Tuning an antibody against Yaf9

The target was the protein AF-9 homolog (Yaf9) of Schizosaccharomyces pombe, whose residues appear here without a prefix: MAPNTRVSKCQISRPILVGNDAKPLTKEEKEKAPTDHTHTWRIFVEGVDGEDISKWVRKVVFKLHDTYNNPTRTIESPPFEVIETGWGEFDIMVRIFFAPEAHEKALTFYHHLKLHPYGPRMEEMKASGGLVESVQYEEIVFNEPFEYTYKLLSQNPIGDGHGLAVESEPDHPFSQQLEQDEADKLDFAIQEVKKTIEMYKQQVQSLQGQKSSTPVE

The starting binder was an antibody Fv, with heavy (H:) and light (L:) chains each numbered sequentially: VH: QVQLVQSGAEVKKPGASVKVSCKASGYTFTSYYMNWVRQAPGQGLEWIGVINPSRGSTWLDQKFKDRVTITVDKSTSTAYMELSSLRSEDTAVYYCARSGYVQRTGSGDYFDYWGQGTLVTVSS VL: EIVLTQSPATLSLSPGERATLSCRASQSVEYSGYSYMNWFQQKPGQPPKLLIHDASNRATGVPSRFSGSGSGTDFTLTISSLEPEDFAVYFCQQYSDWPYTFGGGTKVEIK

Here is the predicted structure of the unmutated complex.
């Protein structure tokens, strides 16, 4: 109908985290798990810094390996996550669905489930008893959203009340009001990344001190 | 303008491997998903998998399991598909196909541009 | 996985005639008013060419004689008046669930 039209020349971005954590099963947990399972793991979609994404995410579908019972897992309310046990790493398809009123097609992400310590943070993960995290920062771009989505996101800014729509062209009527919000959102995301980098730097320095006394291959 | 140019035809024996390339031009390579699809002679189309060229994350159809690897080289805007342990039923034309914008709503996963295809023949 | 069944397998027609091609999905490919169904044309020795995306939207450069319709599980591609260049094989393709799958095709040939 006419009142549900798209806001032209408008883009709104929202940060999310797509990822998994995992750890080895304890002896007690292993007794209750299938015999060949070695880890518990959790795949998730969540907001940055605890932001509540359920206001604009209607559901998340996680497609697991075919060996799991009901491998298509539909999560219709937060937390948008699946918790399972297993032994192998595989790719999980993650599809994010929006409210029907938004008139947006679902958006797809692909995530490799990580169970084992490897890569740049390998020594950190081993030091934490095999606790593994593999988390990606993603930015969903709503391109020319329907008025429903525009109002919803504009009324629910991220962080300190910012993260409103920005105009994709300078002469759009919303440009002046929304440009500052996009800049504020970027500043917030940059600060979160900087905090994460500083935390890793401190952990790497600590592990390098330990590592220099015990050579590894 | 958008163009996907694939490597030439290959003839292989059973048990060998093949690596097909797909060089993209005319668009920002890392902004779109890249897919691989095959077609056996006289048969329909079969989706193999997809890669996000920016992240390197993939999904592969389970029927290919550990025989297929999909990769990209961002510096040359080239995608690769490698299929190992070849069987006679792997004889097919292999296509690369671009699909939707990564991380952007309003884009669907529809294959709007295809490479010319690469015939891989597996014979004893 | 979602199976797509196309009918008829072959459609023998003359130029100027109307072609009606059917595609049926084994389960719904629809969410929130969107049907995750596409149509492709393929001529011998060529890659597939996207004709229709999301059930009813013509791809860039596709003539208006091509139209798509349907929802849920039942989809139709219509060519209102066949031109000589329209004699080809047509495939439907779903992207509602993984793996993405194609129909077996309908060959439209000169009578």
């Amino acid at each position: 109908m006419a009142p549900n039209t798209r806001v032209s020349k408008c883009q709104i971005s929202r940060p999310i985290l797509v990822g998994n954590d995992a750890k080895p099963l304890t002896k007690e947990e292993k007794e209750k798990a299938p015999t060949d399972h070695t880890h518990t793991w959790r795949i998730f979609v969540e907001g940055v810094d605890g932001e509540d994404i359920s206001k604009w995410v209607r559901k998340v579908v996680f497609k697991l390996h075919d060996t799991y019972n009901n491998p298509t897992r539909t999560i219709e309310s937060p937390p948008f996550e699946v918790i399972e046990t297993g032994w192998g790493e595989f790719d999980i398809m993650v599809r994010i669905f929006f409210a029907p009123e938004a008139h947006e097609k679902a958006l797809t992400f692909y995530h490799h489930l990580k169970l084992h310590p490897y890569g740049p943070r390998m020594e950190e993960m081993k030091a934490s008893g095999g606790l593994v995290e593999s988390v990606q920062y993603e930015e969903i771009v709503f391109n020319e959203p329907f008025e429903y989505t525009y109002k919803l996101l504009s009324q629910n800014p991220i962080g300190d009340g910012h993260g409103l729509a920005v105009e994709s062209e300078p002469d759009h009527p919303f440009s002046q009001q929304l440009e500052q919000d996009e800049a504020d959102k970027l500043d917030f995301a940059i600060q979160e990344v900087k905090k994460t980098i500083e935390m890793y730097k401190q952990q790497v320095q600590s592990l390098q001190g330990q590592k220099s006394s015990t050579p590894v291959e | 303008q958008v163009q996907l140019v694939q490597s030439g035809a290959e003839v292989k024996k059973p048990g060998a491997s093949v690596k097909v390339s797909c060089k993209a031009s005319g668009y920002t390579f890392t902004s779109y998903y890249m897919n691989w699809v095959r077609q056996a002679p006289g048969q329909g189309l079969e989706w193999i998998g997809v890669i996000n060229p920016s992240r390197g994350s993939t999904w592969l159809d389970q029927k290919f399991k550990d025989r297929v690897t999909i990769t990209v080289d961002k510096s040359t805007s080239t995608a690769y598909m490698e299929l190992s342990s070849l069987r006679s039923e792997d004889t097919a034309v292999y296509y690369c196909a671009r699909s939707g914008y990564v991380q952007r709503t309003g884009s669907g996963d529809y294959f709007d541009y295809w490479g010319q295809g690469t015939l891989v023949t597996v014979s004893s | 996985e979602i199976v797509l069944t196309q009918s008829p397998a072959t459609l023998s027609l003359s130029p100027g005639e109307r072609a009606t091609l059917s595609c049926r999905a084994s389960q719904s490919v629809e969410y929130s008013g969107y049907s995750y169904m596409n149509w492709f044309q393929q001529k011998p020795g060529q890659p597939p060419k996207l004709l229709i995306h999301d059930a009813s939207n013509r791809a860039t450069g596709v003539p208006s004689r091509f139209s798509g319709s349907g929802s849920g599980t039942d989809f139709t591609l219509t060519i209102s008046s066949l031109e000589p260049e329209d004699f080809a094989v047509y495939f439907c393709q779903q992207y509602s669930d993984w793996p993405y799958t194609f129909g077996g095709g309908t060959k439209v040939e000169i009578k």

All structures and binding effects described here were computed, not measured.

The first trial combined H:R55Y, H:Q103I and L:Y31S, which the prediction marked as a likely setback. H:Tyr55 kept the arginine's hydrogen bond to the Tyr137 backbone but lost its salt bridge to Glu138. H:Ile103 also let go of Glu138, resting against Val141, Glu182 and Leu186, while L:Ser31 reached Phe97 but no longer Lys59. Abandoning Glu138 may have been costly, though the pose also moved.

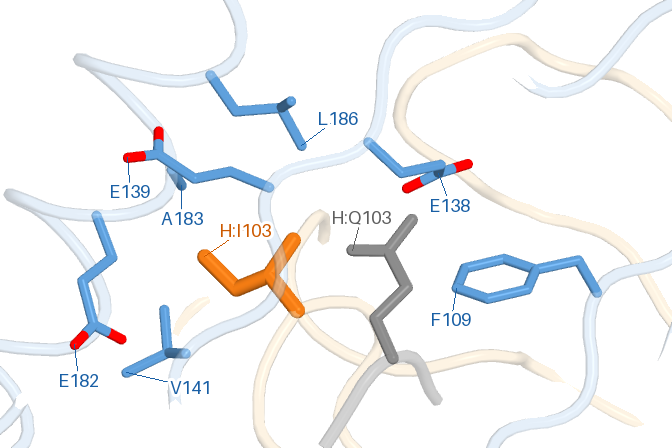
H:Q103I near Glu138, Val141, Glu182 and Leu186, with the old side chain gray, the new one orange and target residues blue. In every panel, a dashed line is a polar contact in that particular model; some don't hold up in repeat predictions, and the text doesn't count them.

Trial 2 went back to the starting design with H:S57W, H:G108D and L:W98V. For this binder, the set was predicted to be binding-neutral. H:Trp57 exchanged Tyr110 for His111 and Gln136, and H:Asp108 found no lasting partner. The smaller L:Val98 held the Lys63 backbone and Met93 but gave up Arg95, Thr108 and Tyr110. New H:Thr28 contacts in the shifted pose perhaps offset the losses. Nothing was kept.

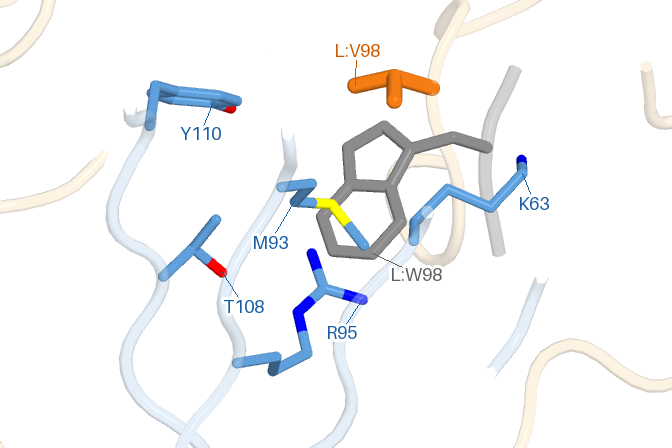
L:W98V beside Lys63, Met93, Arg95, Thr108 and Tyr110.

In trial 3, H:V102T, H:Q103I and H:T105V, all in CDR-H3, were computed to be favorable for binding. H:Thr102 grazed Leu107 through Phe109, and H:Ile103 traded the Glu138 hydrogen bond for contact with Glu139 and Phe174. H:Val105 shed the threonine's bond to Glu104 and nestled among Phe98, Glu104, Val141 and Phe142. Backbone pairing with Val141 survived, so nonpolar side chains plausibly suited this partly hydrophobic surface. This became the best design so far.

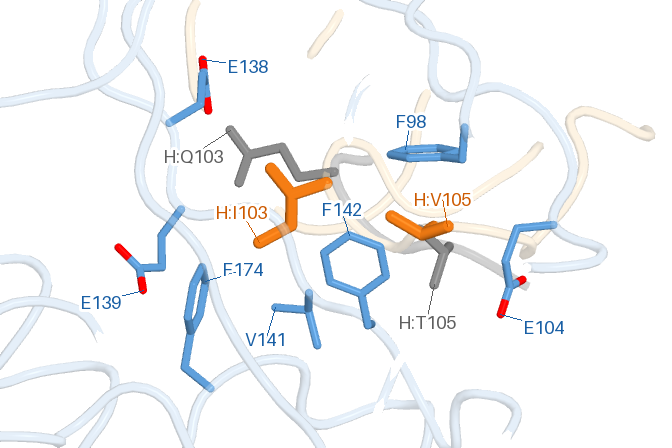
H:T105V and H:Q103I among Phe98, Glu139, Val141, Phe142 and Phe174.

Trial 4 tested H:R55M alone, and by prediction it was likely a large setback. Methionine still lay against Gln136, but it made neither the Glu138 salt bridge nor the Tyr137 backbone hydrogen bond. H:Ile103 also lost its pairing with Val141. Since methionine is long and flexible too, this CDR-H2 site apparently needed arginine's charged, hydrogen-bonding tip. The arginine stayed.

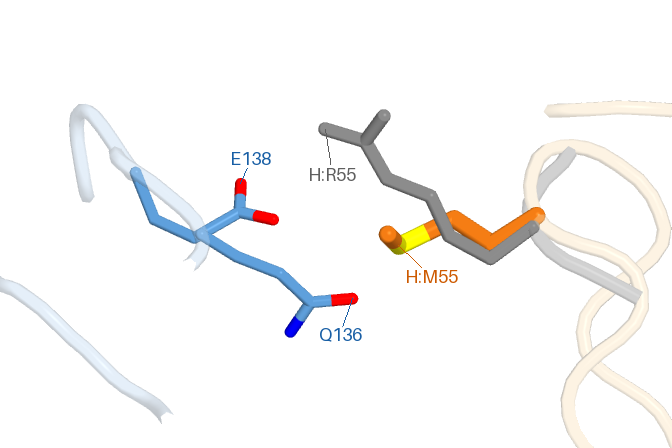
H:R55M near Gln136 and Glu138, with the old binder laid onto the new pose.

Trial 5 paired H:Q62R with H:G108S. For this binder, the pair was modelled as binding-neutral. Framework position H:62, previously without a stable partner, gained a salt bridge to Asp66, and H:Ser108 hydrogen-bonded to Lys105. Losses elsewhere, including the bond from L:Tyr100 to Arg95, may have cancelled these gains. The pair was set aside.

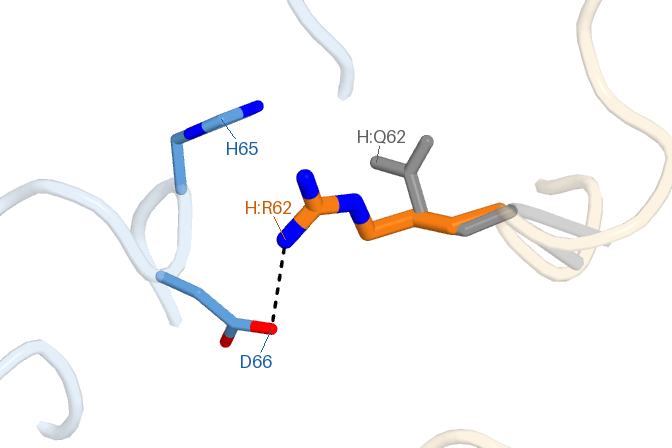
H:Q62R beside His65 and Asp66.

In trial 6, H:R104T, H:G108D and L:S32T were predicted to be unfavorable for binding. Shortening H:Arg104 removed its hydrogen bond to Asn143. The H:Asp108 backbone bonded to Lys105 and L:Thr32 leaned on Pro100, but L:Trp98 slipped off Arg95 and Thr108. The losses seemingly outweighed the gains, and the set was dropped.

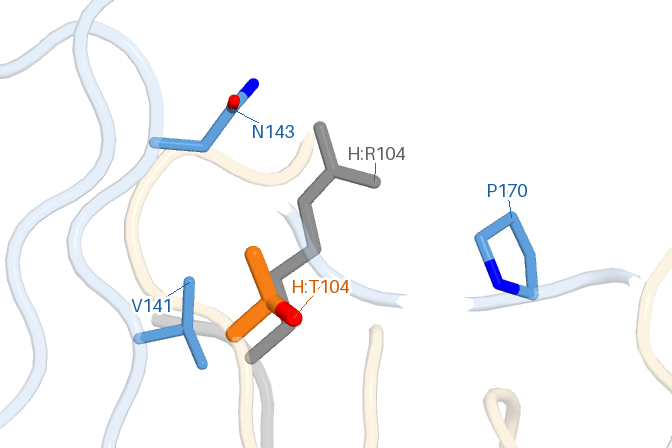
H:R104T near Val141, Asn143 and Pro170.

Trial 7 combined H:Q62R, H:R104T and L:S32N, computed to be a likely improvement. H:Arg62 formed its salt bridge with Asp66, H:Thr104 again gave up the Asn143 bond, and L:Asn32 in CDR-L1 settled against Pro100, which serine had only skimmed. Both heavy-chain substitutions had appeared in sets that brought no gain, so the asparagine, the combination or the accompanying pose shift could have been responsible. All three were carried forward.

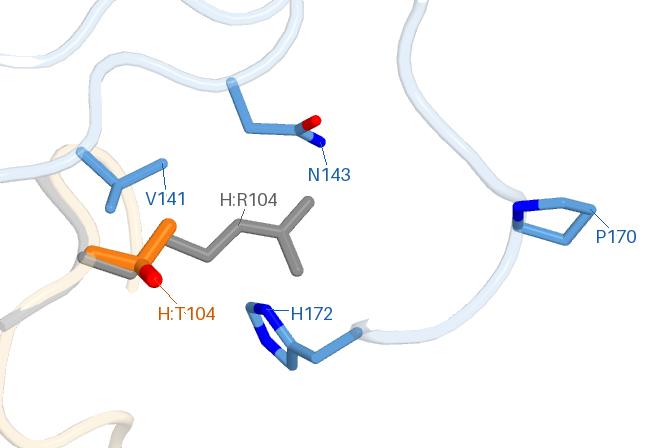
H:R104T with Val141, Asn143, Pro170 and His172.

Trial 8 made H:T102V and H:Y113V in CDR-H3. For this binder, they were expected to hinder binding. The restored valine brushed Leu107 through Phe109 just as threonine had, and neither residue at H:113 steadily engaged the target. The pose moved, but the local contacts did not explain the result. Neither substitution was kept.

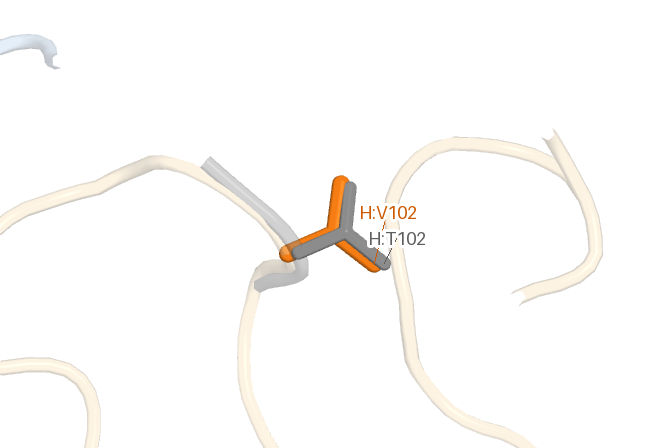
H:T102V, with the old binder laid onto the new pose and no target residue close enough to draw.

In trial 9, H:G100E, H:G108D and L:G33D were predicted to be strongly unfavorable for binding. Acids replaced three loop glycines yet made only glancing contact with Lys105 or His103. As the binder shifted, H:Tyr33 and H:Arg55 lost their bonds to the Thr108 and Tyr137 backbones, and H:Val50 left Tyr110. Added charge or reduced flexibility may have disturbed the loops. The set was discarded.

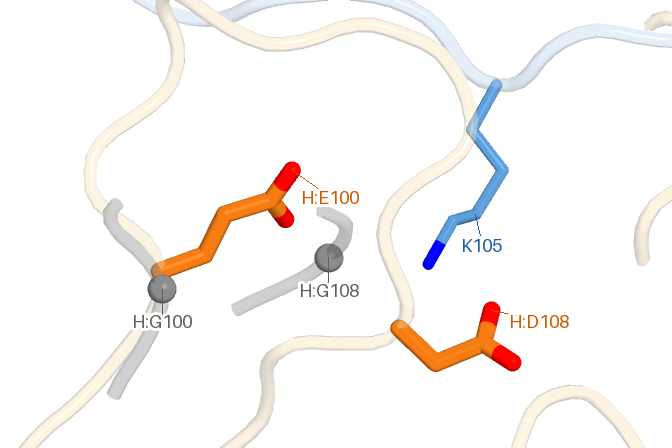
H:G108D and H:G100E near Lys105, with the old binder laid onto the new pose.

Trial 10 introduced H:T58R and L:Y100M, likely a wash according to the prediction. H:Arg58 stayed at the fringe of Asp91 and Tyr110, like the threonine before it. L:Met100, lacking a hydroxyl, lost the hydrogen bond to Arg95. That bond was either dispensable or offset by new ones from H:Thr28 and H:Thr30. The best design so far was unchanged.

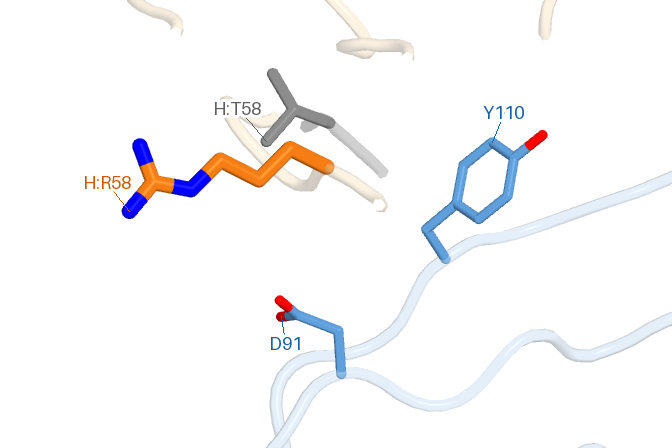
H:T58R beside Asp91 and Tyr110.

In trial 11, H:S99G, H:G100E and H:G108D were computed to be favorable for binding. None of these CDR-H3 residues gripped the target, although H:Glu100 grazed Arg95 and Thr108. Instead the pose adjusted, giving H:Lys65 a salt bridge to Asp91 and bringing H:Ser57 against Tyr110 and H:Val105 against Leu107. Both acids had featured in trial 9, so perhaps the new glycine helped the loop accommodate them, or omitting L:G33D mattered. All three were carried forward.

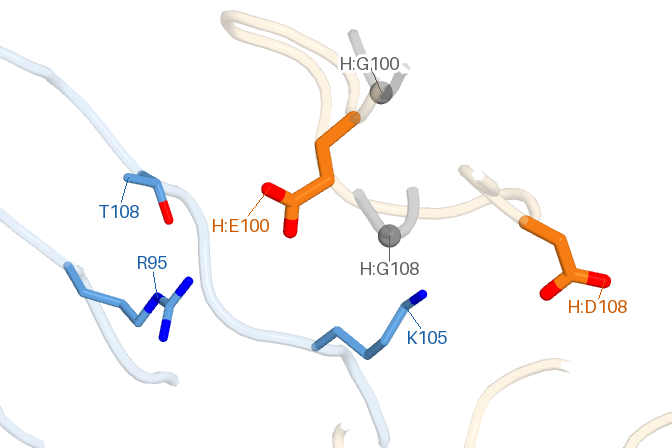
H:G100E and H:G108D with Arg95, Lys105 and Thr108.

Trial 12 made H:D108S and L:G33D. For this binder, they were predicted to be binding-neutral. Both positions went from no stable contact to a faint one, with Lys105 and His103 respectively, consistent with their lying at the rim of the interface. Neither was adopted.

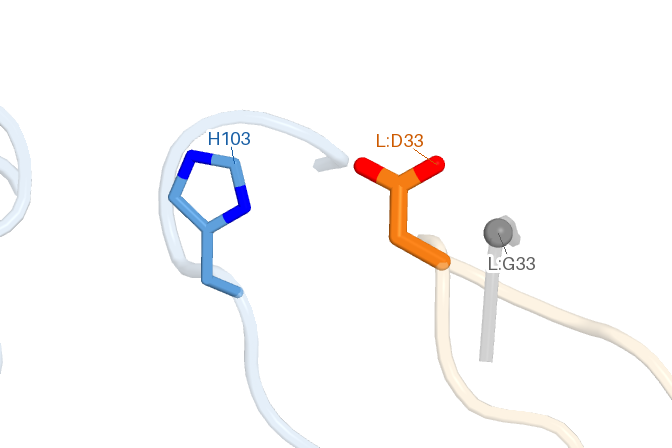
L:G33D near His103, with the old binder laid onto the new pose.

In trial 13, H:R55Y, H:Y101F and L:D97R were modelled as a likely major setback. H:Tyr55 again kept the Tyr137 bond without the Glu138 salt bridge, and H:Phe101 lost a marginal contact with Leu107. In CDR-L3, L:Arg97 put a positive charge beside Lys63, turning a salt bridge into probable repulsion. H:Tyr33 and H:Val50 also came away from Tyr110. Broken charge pairing was a plausible cause, and the set was rejected.

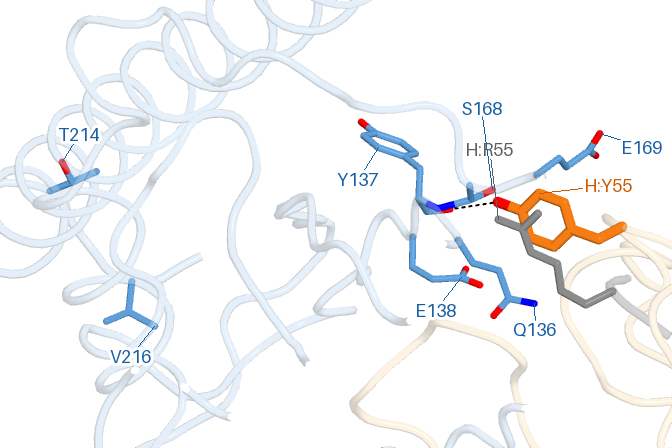
H:R55Y near Gln136, Tyr137 and Glu138.

Trial 14 paired H:R55F with L:N32F. For this binder, the pair was expected to hinder binding severely. H:Phe55 scarcely reached Tyr137 and Glu138, where arginine had bonded to both. L:Phe32 spread across Lys59, Val61, Thr74 and Phe97 but forfeited the asparagine's hydrogen bond to the Phe98 backbone, and the shifted pose separated H:Arg62 from Asp66. Extra nonpolar contact apparently could not replace these polar links. Neither substitution was kept.

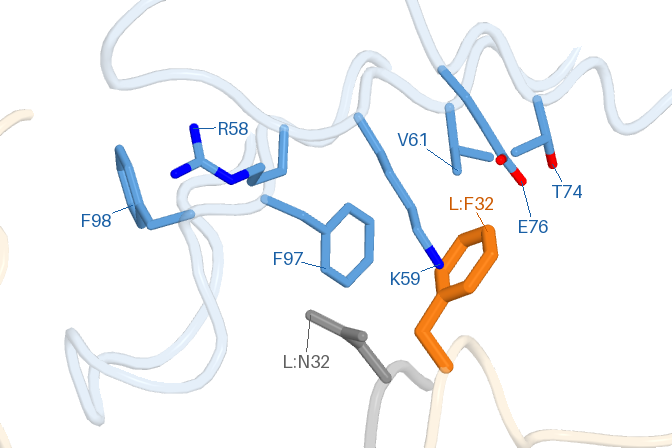
L:N32F among Lys59, Val61, Thr74, Phe97 and Phe98.

The best design overall came from trial 11 and was predicted to bind far better than the start, with a confidently modelled interface. It carried H:Q62R, H:S99G, H:G100E, H:V102T, H:Q103I, H:R104T, H:T105V, H:G108D and L:S32N.

Its sequence was: VH: QVQLVQSGAEVKKPGASVKVSCKASGYTFTSYYMNWVRQAPGQGLEWIGVINPSRGSTWLDRKFKDRVTITVDKSTSTAYMELSSLRSEDTAVYYCARGEYTITVGSDDYFDYWGQGTLVTVSS VL: EIVLTQSPATLSLSPGERATLSCRASQSVEYNGYSYMNWFQQKPGQPPKLLIHDASNRATGVPSRFSGSGSGTDFTLTISSLEPEDFAVYFCQQYSDWPYTFGGGTKVEIK

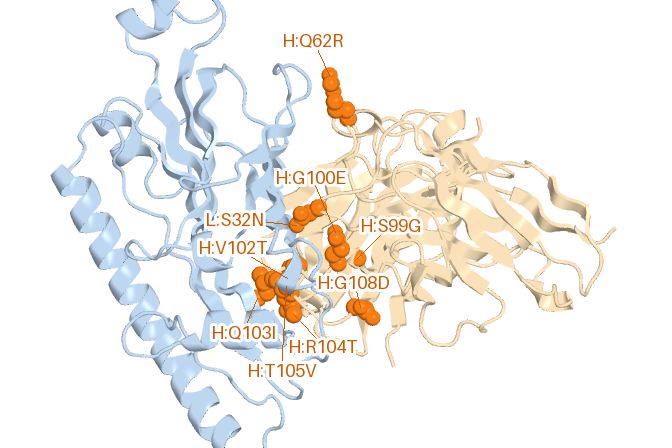
The final complex, with the target pale blue, the binder pale orange and side chains that differ from the start as orange spheres.

The predictions most clearly favored arginine at H:55, facing Glu138 and the Tyr137 backbone. Every design that replaced it fared worse, including the only one made by a single substitution. The favored design also matched charges elsewhere: H:Arg62 with Asp66, H:Lys65 with Asp91, L:Asp54 with Lys105 and L:Asp97 with Lys63.

In CDR-H3, the predictions favored branched nonpolar residues at H:103 and H:105, with their backbones paired to Val141. H:Tyr33, H:Val50, H:Trp59 and L:Trp98 supplied aromatic and nonpolar surface around Tyr110, although one neutral set did without L:Trp98, and a polar L:Asn32 reached the Phe98 backbone. Because the gains came in groups, no single substitution could claim them. The changes to avoid, on this computed evidence, were an uncharged residue at H:55 and, less certainly, a positive charge beside Lys63 or acids replacing the glycines at H:100, H:108 and L:33 all at once.